A binder to this Uma2 family endonuclease from Cytophagales must cover a chemically mixed surface, where the polar backbone of an exposed strand lies beside hydrophobic side chains and acidic loops. Burying the nonpolar groups releases water, but polar groups buried with them need new partners. All structures and binding effects described here come from computation, and none has been measured.

Target sequence: MRLAINIPQIDVFSDDELYSFCRANPELRIERNEKGQIIIMPPTGIETSFRNSDLLTEINLWNRKTRLGRVSDSNGGYTLPDSSMRAPDVAWISNEQLALLPLSDLKRFAHVCPDFIVELMSESDELSDLKDKMVKWIENGIRLGWLIDPRKRQTYVYRAGSGIDYEVVSFDEKLSGDDVLPGLELKLSDIF

Starting binder sequence: NNDGDYVTTVLITNDPKTGYVTLITAVRNLDGGPVKDKTDEELTEIKLEAMNEAVEVAKELLA

Structure prediction before any mutation:
């Protein structure tokens, strides 16, 4: 912290102000939390990029065959019901939800909570922080979420209605898309 | 605009474990109260300018 000044009230960005700010700083990874605070995240290493690319490929192979929705990468921002804006490493939105979005949303941060998201831990992330983030994803309305921990080689699976609870799935076991991404199965040891 | 006297404050925090940088802004007149004589567009410009200036500090923290 380089400067400390007493700020008794904060002035949050509107959605348009946030979009303008992100557009002015295209090299930065920016989110907004539910309190309206702007969070800038450090860049990730190439190994995390490789893993994210492999995940996107597997989920898109499934989606290309089923055509049940659309997949977004880590650049896709979602404005959530709690007013936060988050860009998960992978997201999937059903065609049913996409049909409800105004066309203007497709050109900015979409005002929708995805049906499914993945958060992939990088070397700089803390597991407890990402578990808290997954609970917020659940509270905002995702149906299925994966928090992938490559160091421990396991995934924390969060499902609608679970609150803080999760299932732990080893990389050697199959991850399932449940009824959310029907027919999707992945064994992460095959691709990581 | 008859109130040219305002203070723009940005609080910048950095989590040394994650490297995350958090930015928080406020625009107030010099006595600490809300700025009353500016349009929403003027306040937006003031907030964005302050936050963009704070980005340069954030980039140093992220490096």
């Amino acid at each position: 912290m380089r400067l400390a000044i007493n700020i008794p009230q904060i002035d949050v960005f509107s959605d348009d102000e946030l979009y303008s700010f992100c557009r002015a700083n295209p090299e930065l990874r920016i989110e907004r939390n539910e309190k309206g605070q702007i969070i800038i995240m450090p860049p990730t290493g190439i190994e995390t990029s490789f893993r994210n690319s492999d995940l996107l490929t597997e989920i898109n192979l499934w989606n290309r065959k089923t055509r049940l929705g659309r997949v977004s990468d880590s650049n896709g921002g979602y404005t959530l019901p709690d007013s936060s804006m988050r860009a998960p490493d992978v997201a999937w939105i059903s065609n049913e939800q996409l049909a409800l979005l105004p066309l203007s949303d497709l050109k900015r941060f979409a005002h929708v909570c995805p049906d499914f998201i993945v958060e992939l831990m990088s070397e700089s992330d803390e597991l407890s922080d990402l578990k808290d983030k997954m609970v917020k994803w659940i509270e905002n309305g995702i149906r299925l979420g994966w928090l992938i921990d490559p160091r421990k080689r396991q995934t924390y699976v969060y499902r609608a209605g679970s609150g803080i609870d999760y299932e732990v799935v080893s990389f050697d076991e199959k991850l399932s898309g449940d009824d959310v991404l029907p027919g999707l199965e992945l064994k992460l040891s095959d691709i990581f | 605009n008859n109130d040219g006297d305002y203070v723009t404050t940005v609080l910048i925090t950095n989590d040394p474990k994650t490297g995350y940088v958090t930015l928080i802004t406020a625009v107030r007149n010099l006595d600490g109260g809300p700025v009353k004589d500016k349009t929403d567009e003027e306040l937006t410009e003031i907030k964005l300018e302050a936050m963009n200036e704070a980005v340069e500090v954030a980039k140093e923290l992220l490096a």

The second strand of the 63-residue minibinder pairs with the target backbone at I38, I40 and D11, while its helix lies across target F13, F21 and L28. Each candidate is made from and compared with the template, the best design up to that point, initially the starting sequence. Substitutions always refer to the binder.

Candidate 1 carries M51V, at a helix position where methionine rests against target F13, F21 and I38. The substitution is computed to be strongly unfavorable. No reliable bound arrangement emerges, so the new contacts are unknown. Valine is shorter and less suited to a helix, and probably cannot fill the hydrophobic recess that methionine reaches.

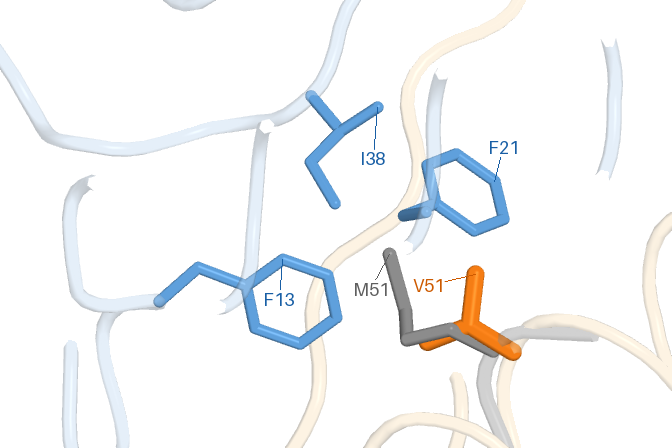
M51V beside target F13, F21 and I38, with the old side chain in gray, the new one in orange and target residues in blue. Throughout, dashed lines are the polar contacts of just the one model drawn; the discussion ignores those that don't recur across predictions.

Candidate 2 combines A26K, where the strand alanine only grazes target Q9 and D11, with M51R, which replaces the same methionine. This pair is also computed to be highly unfavorable, and the binder cannot be placed with confidence. Burying a charge among phenylalanines is a plausible cause, although the lysine may contribute.

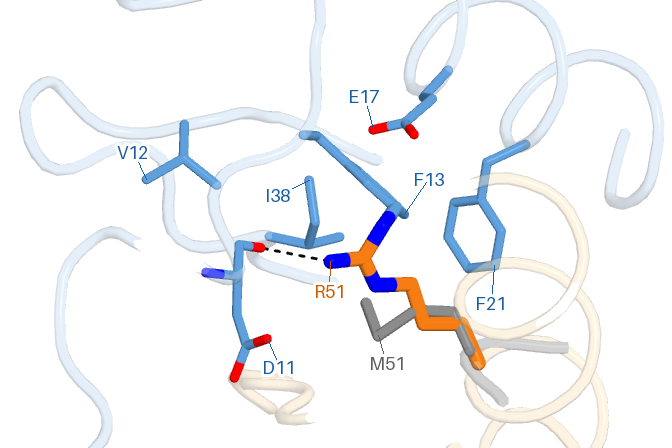
M51R with target F13, E17, F21 and I38.

In candidate 3, T18I alters a loop threonine that lies against target E126. The change is computed to be strongly unfavorable, leaving no dependable model of the complex. Isoleucine keeps the branching but lacks the hydroxyl, which may suit the acidic surroundings or support the binder's turn. The original contact alone does not explain so large an effect.

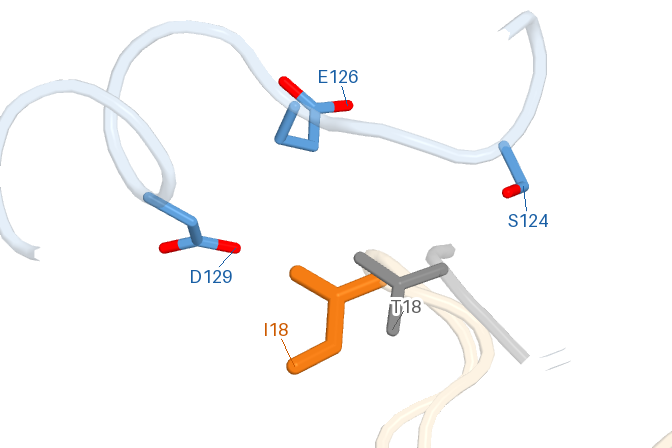
T18I near target S124, E126 and D129.

Candidate 4 introduces L11K and V55R. Binder L11, on the first strand, makes marginal contact with target I7, while V55, on the helix, meets target F21, N25 and L28. Together the substitutions are computed to be unfavorable. The lysine finds no stable partner, and the arginine hydrogen-bonds to target N25 and retains L28 but leaves F21. The polar bond may be poor compensation for lost nonpolar packing, though neither change is tested alone.

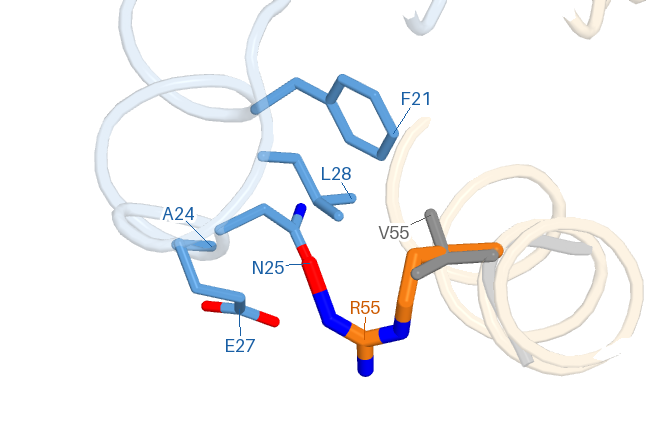
V55R with target F21, N25 and L28.

Candidate 5 changes neighbors on the pairing strand, with L23T and I24M. Binder L23 shares backbone hydrogen bonding with target I38 and leans on I40, and binder I24 contacts target I10 and Q37. The combination is computed to be very unfavorable and yields no trustworthy placement. A small polar threonine might leave target I40 poorly covered, but this pair cannot separate that effect from the methionine's.

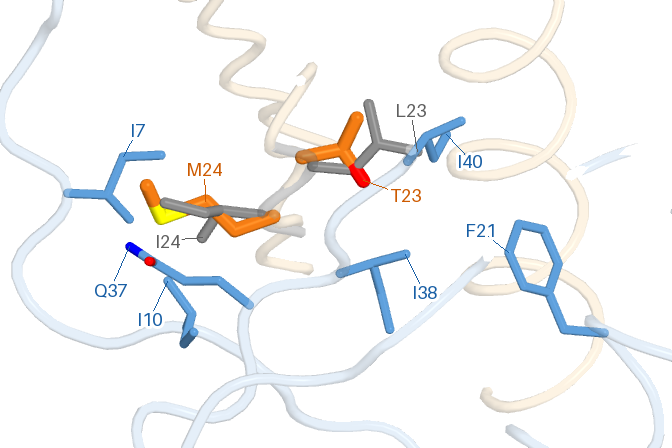
L23T and I24M with target I10, Q37, I38 and I40.

Candidate 6 pairs I24M, again facing target I10 and Q37, with T39S, at a loop position without persistent target contact. It is computed to be favorable and becomes the template, carrying both substitutions forward. Methionine keeps the partners of isoleucine and serine stays off the interface, so the contacts do not explain the gain. Tolerance of methionine here suggests that L23T is the main liability in candidate 5.

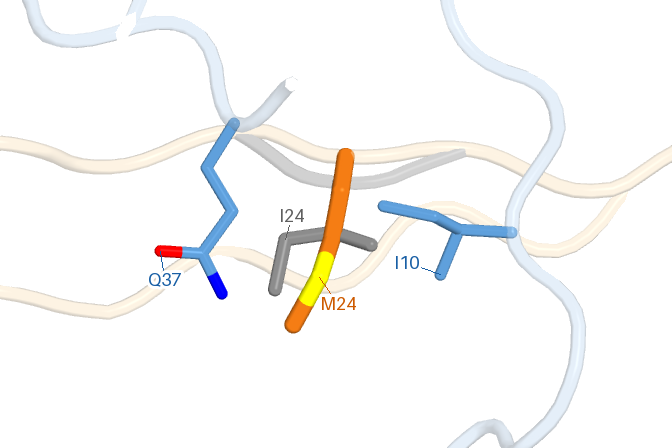
I24M beside target I10 and Q37.

Candidate 7 adds A26K, at the alanine skirting target Q9 and D11, and L62I, where the end of the helix covers target I40 and P42. The result is computed to be strongly unfavorable. Isoleucine retains those partners and lysine settles against target D11. Elsewhere, binder K47 gains contact with target F13, while binder R28 loses its hydrogen bond to the backbone of target Q9. The lysine may disturb the nearby arginine, or the β-branched isoleucine may fit the helix less well.

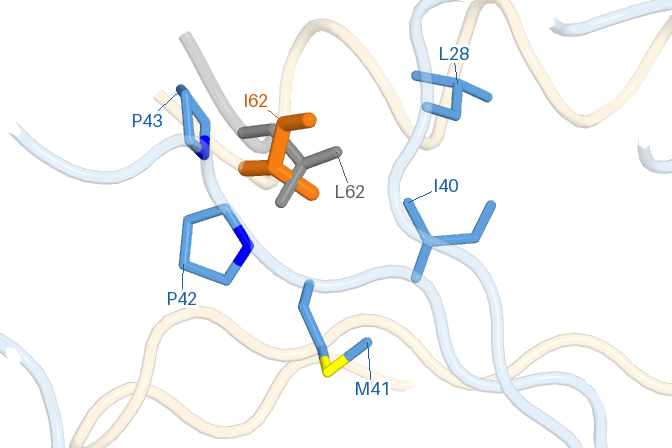
L62I with target L28, I40 and P42.

Candidate 8 contains Y20V and V21W. Binder Y20 lies across target I39, M41 and P42 and hydrogen-bonds to D125, whereas binder V21 pairs through its backbone with target I40. These substitutions are computed to be unfavorable. Tryptophan preserves the pairing, but the new valine scarcely reaches the tyrosine's patch. Binder T22 and K47 gain contacts with target I39 and D11, while binder V55, K59 and L62 lose packing on target N25, L28 and I40, respectively. Both the missing ring and displacement of the helix by tryptophan are possible causes.

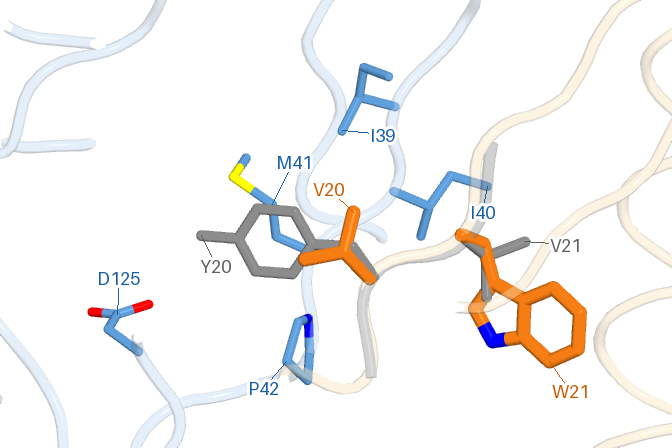
Y20V and V21W with target I39, I40, M41, P42 and D125.

Candidate 9 replaces the same tyrosine through Y20H and includes R28K, where arginine forms a salt bridge with target D11 and a hydrogen bond to the Q9 backbone. The pair is computed to be unfavorable. Histidine still touches target I39 and M41 but loses P42 and D125, and lysine keeps only the salt bridge. Each replacement seems to reproduce just part of the original chemistry.

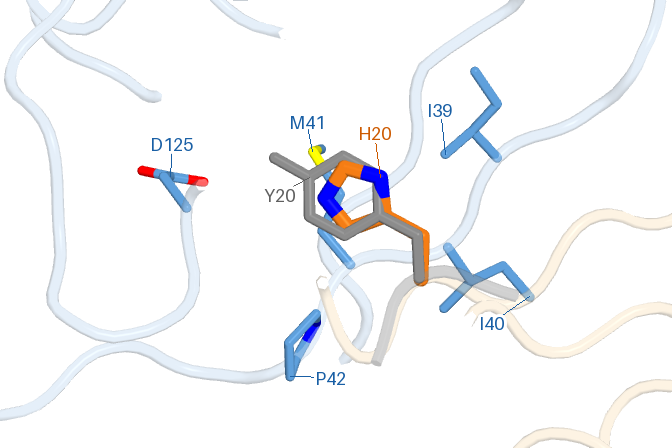
Y20H with target I39, M41, P42 and D125.

Candidate 10 isolates R28K, at the arginine that engages target Q9 and D11. Alone, it is computed to be unfavorable as well. Lysine maintains the salt bridge and rests on Q9 without bonding to its backbone. Positive charge thus appears insufficient, perhaps because the broad guanidinium group of arginine can reach a carboxylate and a carbonyl at once.

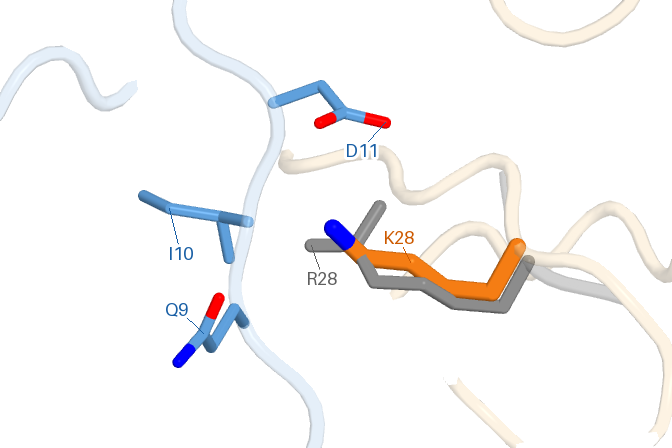
R28K beside target Q9, I10 and D11.

In candidate 11, Y20L replaces the tyrosine spanning target I39, M41, P42 and D125, and A26V enlarges the alanine near target Q9 and D11. This design is computed to be highly unfavorable. Leucine retains only I39 and M41, valine meets target I10, and binder K47 gains a hydrogen bond to the backbone of target V12. The added contacts presumably cannot offset loss of the phenol, crowding at binder position 26, or both.

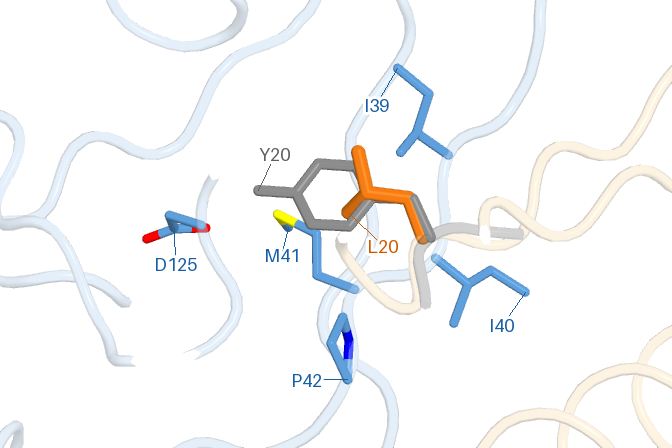
Y20L with target I39, M41, P42 and D125.

Candidate 12 joins Y20R, at that tyrosine, to L48I, where a helix leucine contacts target F13 and F21. The outcome is computed to be unfavorable. Arginine lies along target I39 and M41 and forms a salt bridge with D125, but misses P42. Isoleucine keeps F13, while both it and binder N52 lose contact with target F21. Poorer coverage of either hydrophobic patch could outweigh the new ion pair.

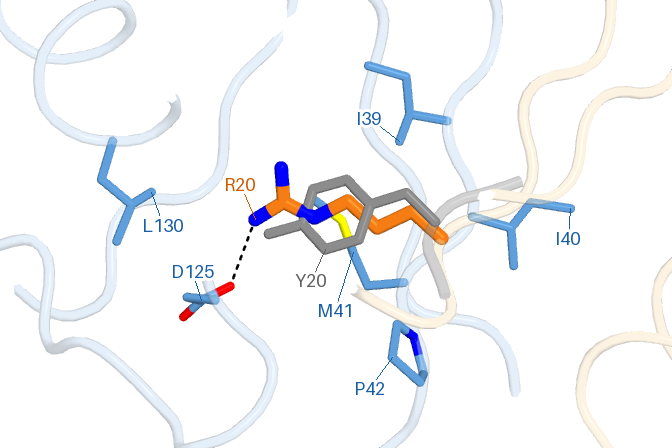
Y20R with target I39, M41, P42 and D125.

Candidate 13 carries T25L, at a strand threonine whose backbone pairs with target D11. The substitution is computed to be favorable and is retained in the new template. The pairing persists, and binder K47 gains both the hydrogen bond to the target V12 backbone and contact with F13. Leucine may help seat the helix against this target loop, although each of those contacts also appears separately in an unfavorable candidate.

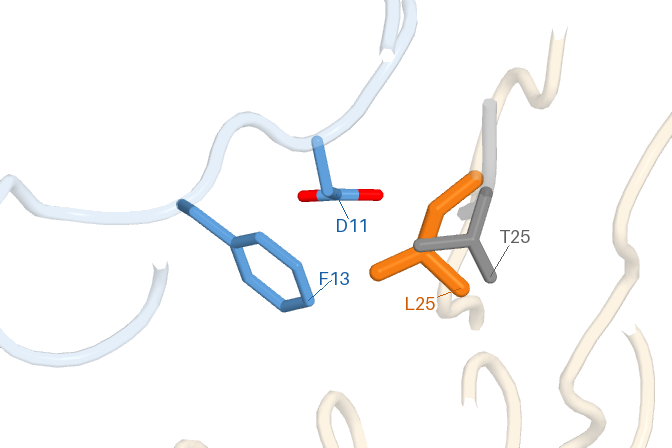
T25L beside target D11 and F13.

Candidate 14 combines G19Y, where glycine lightly brushes target I40 and P42, with R28Q, at the arginine bonded to target Q9 and D11. It is computed to be strongly unfavorable. Tyrosine makes little contact beyond grazing P42, and glutamine only skims target I7 and I10. The salt bridge disappears, as do the backbone bonds from binder L25 and V27 to target D11. Binder K47 now touches D11, and binder N52 leaves target F21. Removing the charge plausibly loosens this end of the strand, though replacing glycine could also strain the turn.

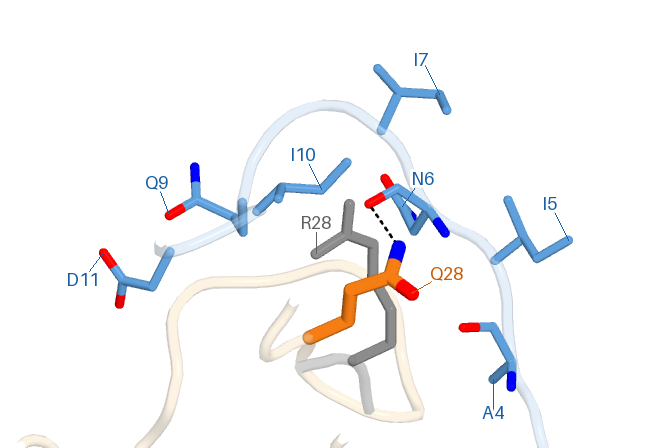
R28Q with target I7, Q9, I10 and D11.

Candidate 15 introduces N14Q, at a first-strand position with no sustained target contact, and M24I, where methionine in the current template touches only target Q37. The pair is computed to be favorable and becomes the template. Glutamine remains off the interface, while isoleucine reaches target I10 as well as Q37. That packing and the preference of isoleucine for strands may help, but position 24 changes in opposite directions in two favorable pairs, so neither residue is shown to be superior.

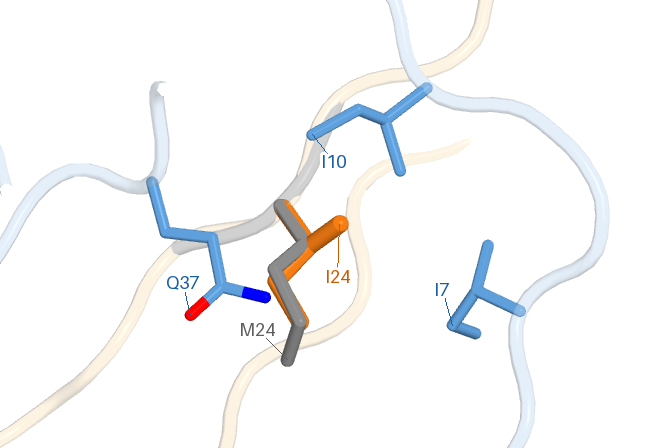
M24I with target I7, I10 and Q37.

Candidate 15 is the best design overall and is computed to be far more favorable than the start. It differs from the starting sequence by N14Q, T25L and T39S, with isoleucine restored at position 24.

Final binder sequence: NNDGDYVTTVLITQDPKTGYVTLILAVRNLDGGPVKDKSDEELTEIKLEAMNEAVEVAKELLA

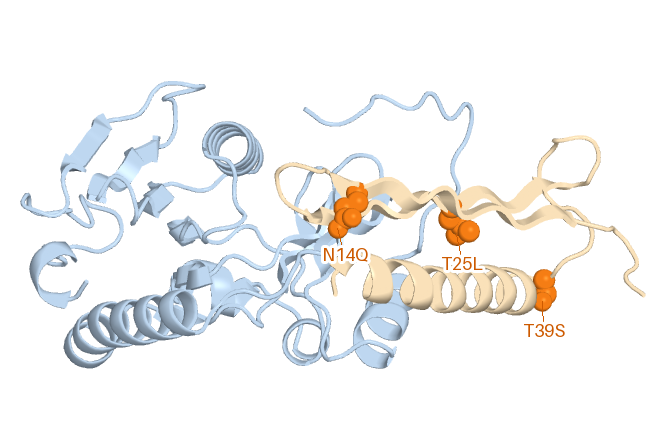
The final complex, with the target in pale blue, the binder in pale orange and side chains that differ from the start as orange spheres.

The predictions favor a binder strand that pairs with target I38, I40 and D11 and is secured at both ends. At one end, binder Y20 supplies a ring for target I39, M41 and P42 and a hydroxyl for D125, with threonine preferred to isoleucine at nearby position 18. At the other, binder R28 engages target D11. Between them, the favored binder residues are leucine at 23 and 25, isoleucine or methionine at 24, and a small alanine at 26. On the binder helix, a long, flexible, nonpolar M51, flanked by L48 and V55, covers the patch around target F13 and F21, while K47 pairs with target E17 and L62 covers target I40 and P42. The predictions argue against shortening or charging binder position 51, replacing Y20 or R28, enlarging A26, or making positions 23 and 55 polar. Among these cautions, only those for positions 18, 28 and 51 rest on single substitutions, and the others are inferred from pairs.